Interviewer: The target is a bacterial KilA-N domain-containing protein: MAKITVQKTDVTILKINDTDYISLTDIAKYKTTDANAVIANWLRNRMTIEYLGLWEILYNPHFKPLEFEGFKKEAGLNAFTLSPQKWIETTCAIGIISKSGRYGGTFAHKDIAFKFASWISVEFELYIVKERIDSSN

The starting nanobody is: EVQLVESGGGLVQAGGSLRLSCAASGSIGSILRGGWYRQAPGKQRVVVASIVRLGEIAYSNSVKGRFTISRDNAKNTVYLQMNSLKPEDTAVYYCWLYLEDMELYWGQGTQVTVSS

This is the structural model for those sequences.
Amino acid sequence: MAKITVQKTDVTILKINDTDYISLTDIAKYKTTDANAVIANWLRNRMTIEYLGLWEILYNPHFKPLEFEGFKKEAGLNAFTLSPQKWIETTCAIGIISKSGRYGGTFAHKDIAFKFASWISVEFELYIVKERIDSSN
Amino acid sequence: EVQLVESGGGLVQAGGSLRLSCAASGSIGSILRGGWYRQAPGKQRVVVASIVRLGEIAYSNSVKGRFTISRDNAKNTVYLQMNSLKPEDTAVYYCWLYLEDMELYWGQGTQVTVSS
Repeated sequence: MAKITVQKTDVTILKINDTDYISLTDIAKYKTTDANAVIANWLRNRMTIEYLGLWEILYNPHFKPLEFEGFKKEAGLNAFTLSPQKWIETTCAIGIISKSGRYGGTFAHKDIAFKFASWISVEFELYIVKERIDSSN
Repeated sequence: EVQLVESGGGLVQAGGSLRLSCAASGSIGSILRGGWYRQAPGKQRVVVASIVRLGEIAYSNSVKGRFTISRDNAKNTVYLQMNSLKPEDTAVYYCWLYLEDMELYWGQGTQVTVSS
């Protein structure tokens, strides 16, 4: 595991199959002590579900579009809740990873982590954009 | 208006072959992703096969090695070649496509019946 520091916040990077996954749990801690609640609120949002699903549609042949459509219809309704694990188990998504244990949390592909960061704060979004530009030289 | 036209279903003896096709009319661009679900009598719709724009393919375990999904981007069409058909493959087959408008389209379904 590696870490980057953004605005005095250490953010864990997990590498799987040469793909970087960024800790959403660590990003959420920049603004809150309850990272799980912030991530759950993000997943309730229809725009979030649409973004997550479209990313999977482009890159994940195992992703289940019928099940995604079900979540898309429910997103934004008052009673709707969604955990990262339920999203992953139901749709076979790979853009988000739920890892248990002491070093666990919710991790996301860098493209998805950018979306989460912009939802959290403009400052975090700008730092992640800068890191993408610098790393793509 | 985009509509999906499915064809190729029917009755076939066990061990036989059918080729399903699913074409988008009124196209809004190329296929981002396509695939097939099937629904056997009294059961839920389940995944059969899918193909993404970049060429990666997924099959359910029950059809792997017997079914082949492919596409023809010039015709905006996805094909499912079904070989070594078994009575358990009997179902209504529904194609689905995501097109460049980022919308999901479903076919009306085509019956495949495999007699023993």

Where do they meet?

Designer: Numbering each chain sequentially, the site is the target's Asn60 to Lys64 loop and its flanking helices. The binder's CDR1 and CDR2 gather around target Pro61, while CDR3 and the framework cover target Pro65 and Leu66. All structures and binding changes here are computed predictions, not measurements.

Interviewer: What does L104V do in CDR3?

Designer: It is expected to reduce affinity sharply. Binder Leu104 rests against target Glu69, and with valine there is no reliable binding pose. The shorter side chain may fail to reach that helix.

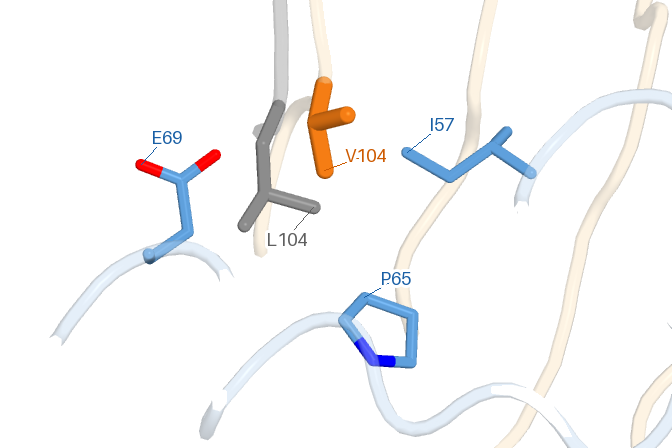
L104V, with the old side chain gray, the new one orange, and target Ile57, Pro65 and Glu69 blue. In every panel, a dashed line is a polar contact in that particular model; only those that persist from model to model count as bonds in the text.

Interviewer: And R33K+L104F?

Designer: A large drop in affinity is expected. In CDR1, binder Arg33 hydrogen-bonds to the backbone of target Glu56, Asn60, Pro61 and Phe63, but the mutant cannot be placed with confidence. Lysine may miss those bonds, or phenylalanine may crowd the helix.

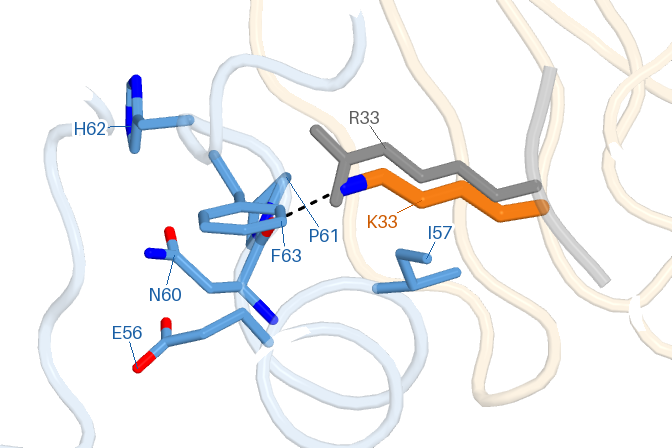
R33K beside target Glu56, Asn60, Pro61 and Phe63.

Interviewer: What about V52I+M102L?

Designer: This pair is expected to enhance affinity, and the mutant becomes the working design. In CDR2, Ile52 keeps valine's contact with target Pro61 and also reaches target Tyr59. In CDR3, Leu102 meets target Leu54 as methionine does. Added hydrophobic contact may help, but neither substitution can be credited alone.

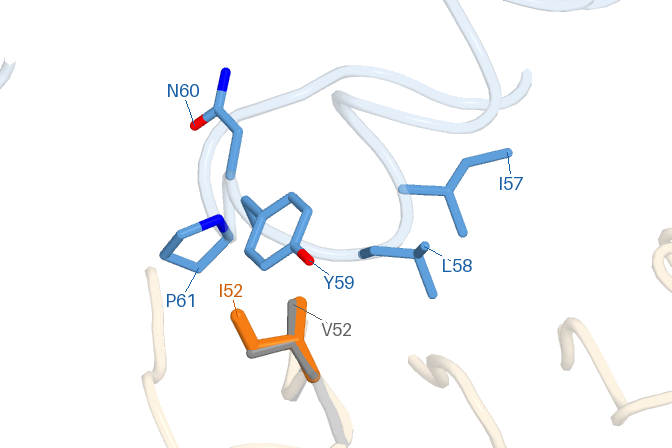
V52I near target Tyr59 and Pro61.

Interviewer: How does S50I+I52Y fare?

Designer: Predicted affinity falls steeply, and no dependable pose emerges. Isoleucine lacks the hydroxyl that bonds binder Ser50 to the backbone of target Pro61, and enlarging both CDR2 side chains may overcrowd that proline.

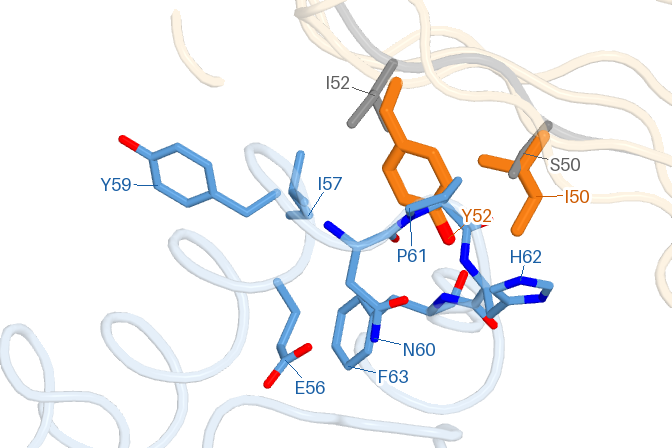
S50I+I52Y overlaid on the earlier pose, with target Tyr59, Pro61 and His62.

Interviewer: And E56I+Y98K?

Designer: It is expected to reduce affinity greatly. Binder Glu56 touches target Pro61, while Tyr98 in CDR3 lies against target Ile57, Pro65 and Phe68 and hydrogen-bonds to target Glu69. The mutant has no convincing pose. Lysine probably suits that hydrophobic patch poorly, though either substitution could contribute.

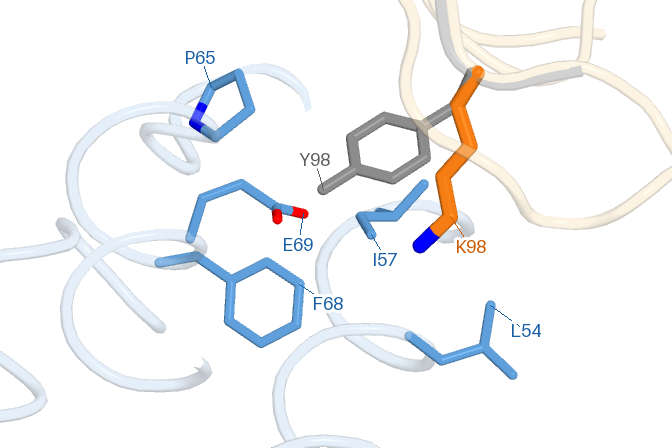
Y98K overlaid on the earlier pose, with target Ile57, Pro65, Phe68 and Glu69.

Interviewer: What happens with R33M?

Designer: It is expected to enhance affinity greatly, and it is carried forward. Methionine gives up arginine's backbone hydrogen bonds and nestles against target Ile57, Pro61 and Phe63, while binder Leu104 gains contact with target Pro65. This largely nonpolar spot may favor a neutral side chain, since hydrogen bonds do not always repay the cost of burying a charge.

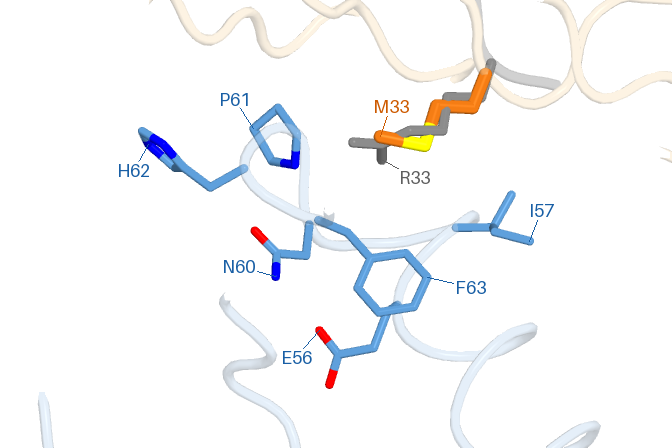
R33M among target Ile57, Pro61 and Phe63.

Interviewer: And M33R+Y98F?

Designer: Expected affinity is much lower. Binder Arg33 regains its backbone bonds. Phe98 touches target Leu54 and Ile57 but loses tyrosine's contacts with target Pro65, Phe68 and Glu69. New contacts from binder Leu104 to target Phe68 and binder Trp106 to target Glu69 do not compensate. Because this also undoes R33M, the cost of removing the hydroxyl is unclear.

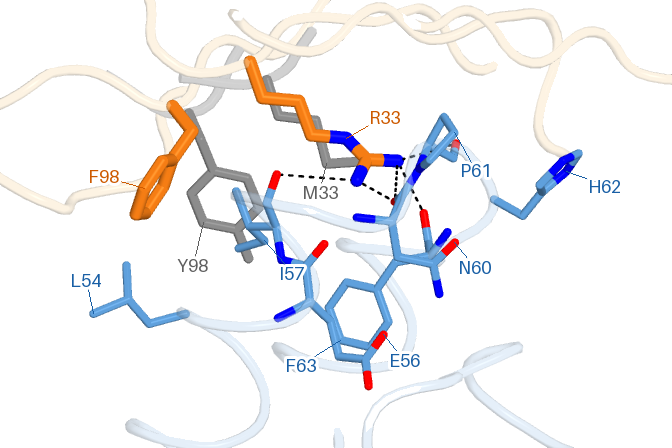
M33R+Y98F with target Leu54, Ile57, Pro61 and Phe63.

Interviewer: What does A58G do in CDR2?

Designer: It is expected to enhance affinity and joins the working design. Alanine sits against target Pro61 and His62, whereas glycine only grazes them, and binder Leu102 loses contact with target Leu54. Those losses do not explain a gain, but removing the methyl group may give the target loop room.

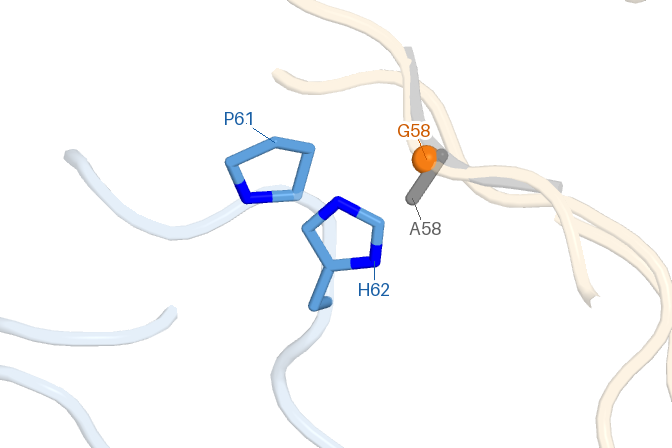
A58G beside target Pro61 and His62.

Interviewer: And next door, Y59Q?

Designer: A large loss of affinity is predicted. Binder Tyr59 only brushes target His62, and glutamine makes no lasting contact. Elsewhere, binder Leu54 parts from the target's own Tyr59, so the binder's tyrosine may act indirectly by supporting CDR2's shape.

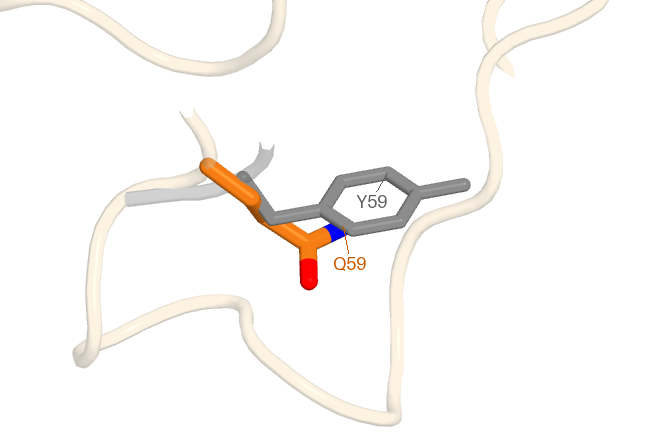
Y59Q, with the old binder overlaid on the new pose and no target residue close enough to draw.

Interviewer: How about E56R?

Designer: Predicted affinity holds about level, so binder Glu56 stays. Both side chains lean on target Pro61, suggesting that the sign of the charge matters little here.

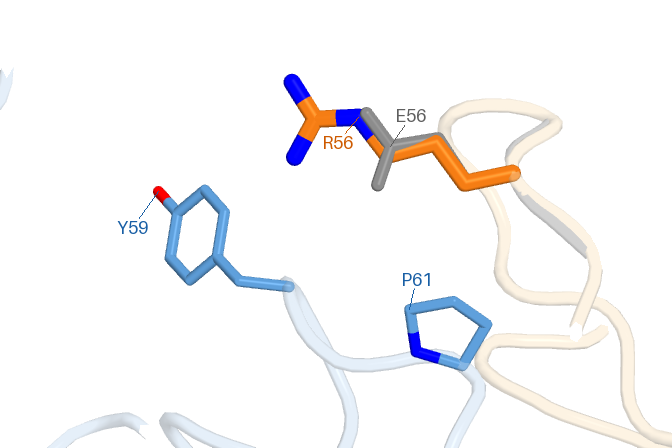
E56R near target Tyr59 and Pro61.

Interviewer: And E103N in CDR3?

Designer: No real change in affinity is expected, and it is not kept. Neither glutamate nor asparagine steadily engages the target.

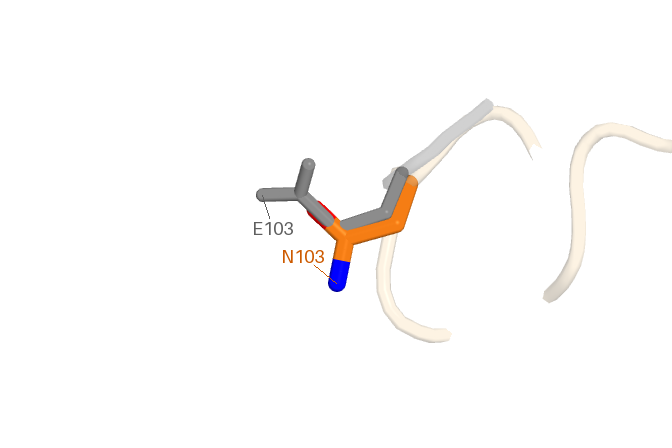
E103N, with no target residue close enough to draw.

Interviewer: What comes of I52N?

Designer: It is expected to leave affinity about the same, so isoleucine remains. Asparagine only skims target Tyr59 and Pro61, and binder Met33 loses target Phe63. However, binder Ser50 gains a hydrogen bond to the backbone of target Pro61, which may offset the lost packing.

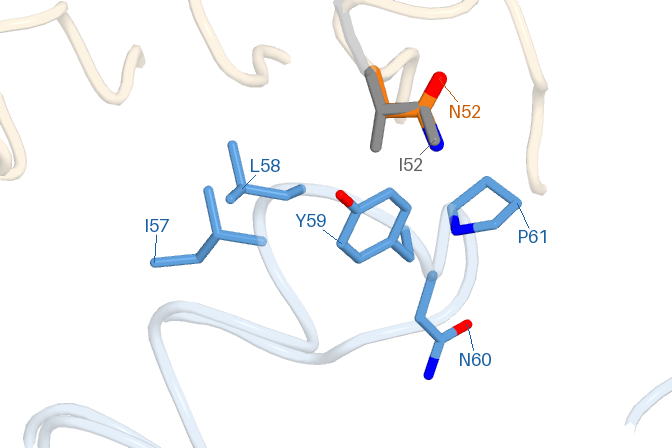
I52N alongside target Tyr59, Asn60 and Pro61.

Interviewer: And G58L?

Designer: That is expected to reduce affinity severely. Glycine lies lightly against target Pro61 and His62, while leucine leaves no trustworthy pose. Together with the preference for glycine over alanine, this suggests very little space.

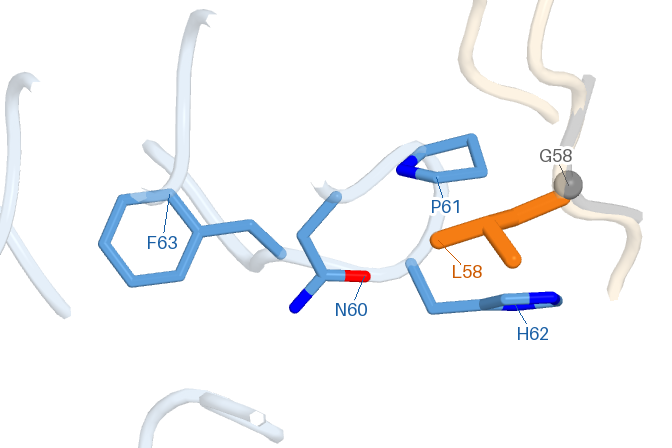
G58L overlaid on the earlier pose, with target Pro61 and His62.

Interviewer: What about I57G+G58M?

Designer: Modelled affinity drops heavily, with no settled pose. Binder Ile57 makes only glancing contact with target Pro61 and His62. Methionine at 58 may crowd that loop, though glycine at 57 could also loosen CDR2.

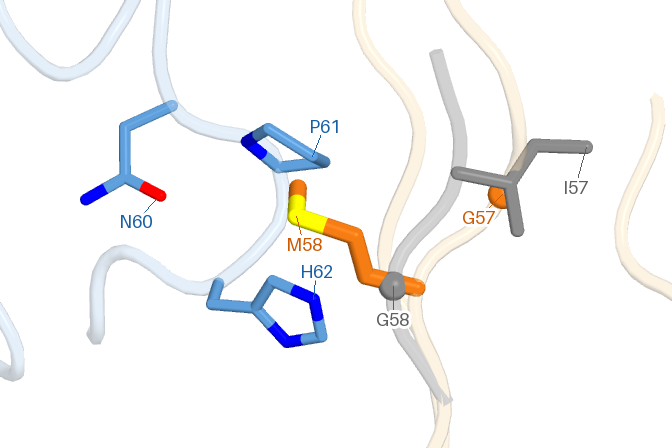
I57G+G58M overlaid on the earlier pose, with target Asn60, Pro61 and His62.

Interviewer: And R53K in CDR2?

Designer: Expected affinity is essentially unchanged, and the working design keeps arginine. Binder Arg53 scarcely reaches target Leu58 and lysine has no stable contact, so there seems little to lose.

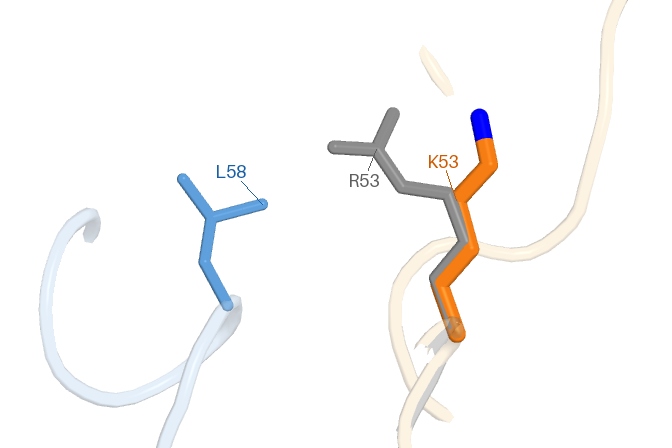
R53K near target Leu58.

Interviewer: What does Y98L do?

Designer: It is expected to reduce affinity strongly. Leucine keeps contact with target Ile57 but loses target Pro65, Phe68 and the bond to Glu69. Binder Met33 and Leu54 also lose contacts, although binder Leu102 and Trp106 gain some. Hydrophobicity alone seems insufficient without tyrosine's reach and hydroxyl.

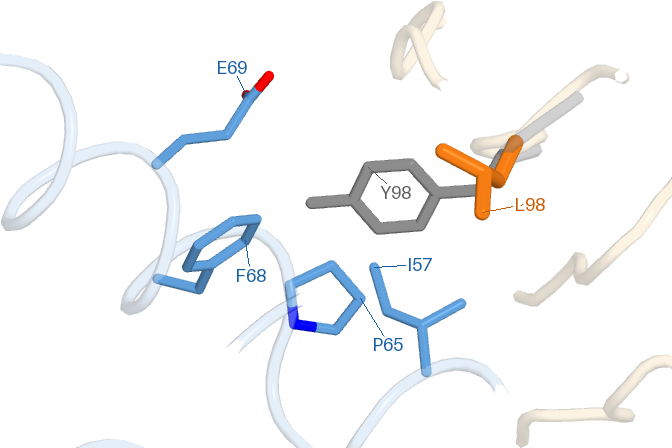
Y98L with target Ile57, Pro65, Phe68 and Glu69.

Interviewer: And L32A+Y98K?

Designer: Much weaker affinity is predicted, and the pose is unresolved. In CDR1, Leu32 only grazes target Ile57 and Leu58, so replacing the well-connected Tyr98 with a charge is the likelier cause, though the pair does not isolate it.

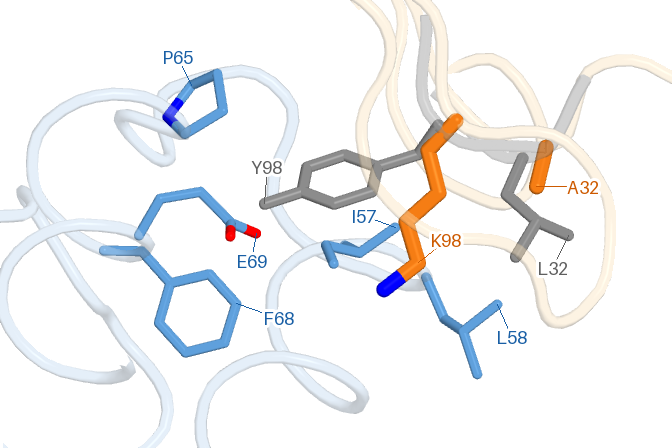
L32A+Y98K overlaid on the earlier pose, with target Ile57, Leu58, Pro65 and Phe68.

Interviewer: Which design comes out best overall?

Designer: R33M+V52I+A58G+M102L, which is expected to enhance affinity greatly over the start and has a confidently modelled interface: EVQLVESGGGLVQAGGSLRLSCAASGSIGSILMGGWYRQAPGKQRVVVASIIRLGEIGYSNSVKGRFTISRDNAKNTVYLQMNSLKPEDTAVYYCWLYLEDLELYWGQGTQVTVSS

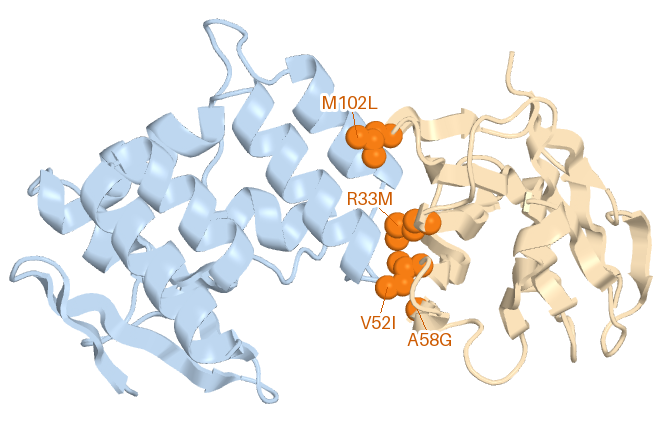
The final complex, with the target pale blue, the binder pale orange and side chains that differ from the start as orange spheres.

Interviewer: So what does this target want from a binder?

Designer: The predictions favor a flexible, nonpolar methionine at binder position 33 against target Ile57, Pro61 and Phe63, and a tyrosine at 98 spanning target Ile57, Pro65 and Phe68 while bonding to Glu69. They also favor the binder's Gly58 beside the target loop, along with its Leu104 and Tyr59. Binder Tyr37, Arg45, Val47, Trp96 and Trp106 cover target Lys64 to Glu67, though no mutant tests them. Binder positions 52, 53, 56 and 103 show some tolerance. The predictions argue against bulk at 58, positive charge at 33, shortening Leu104 to valine, and giving up the tyrosine at 59 or 98.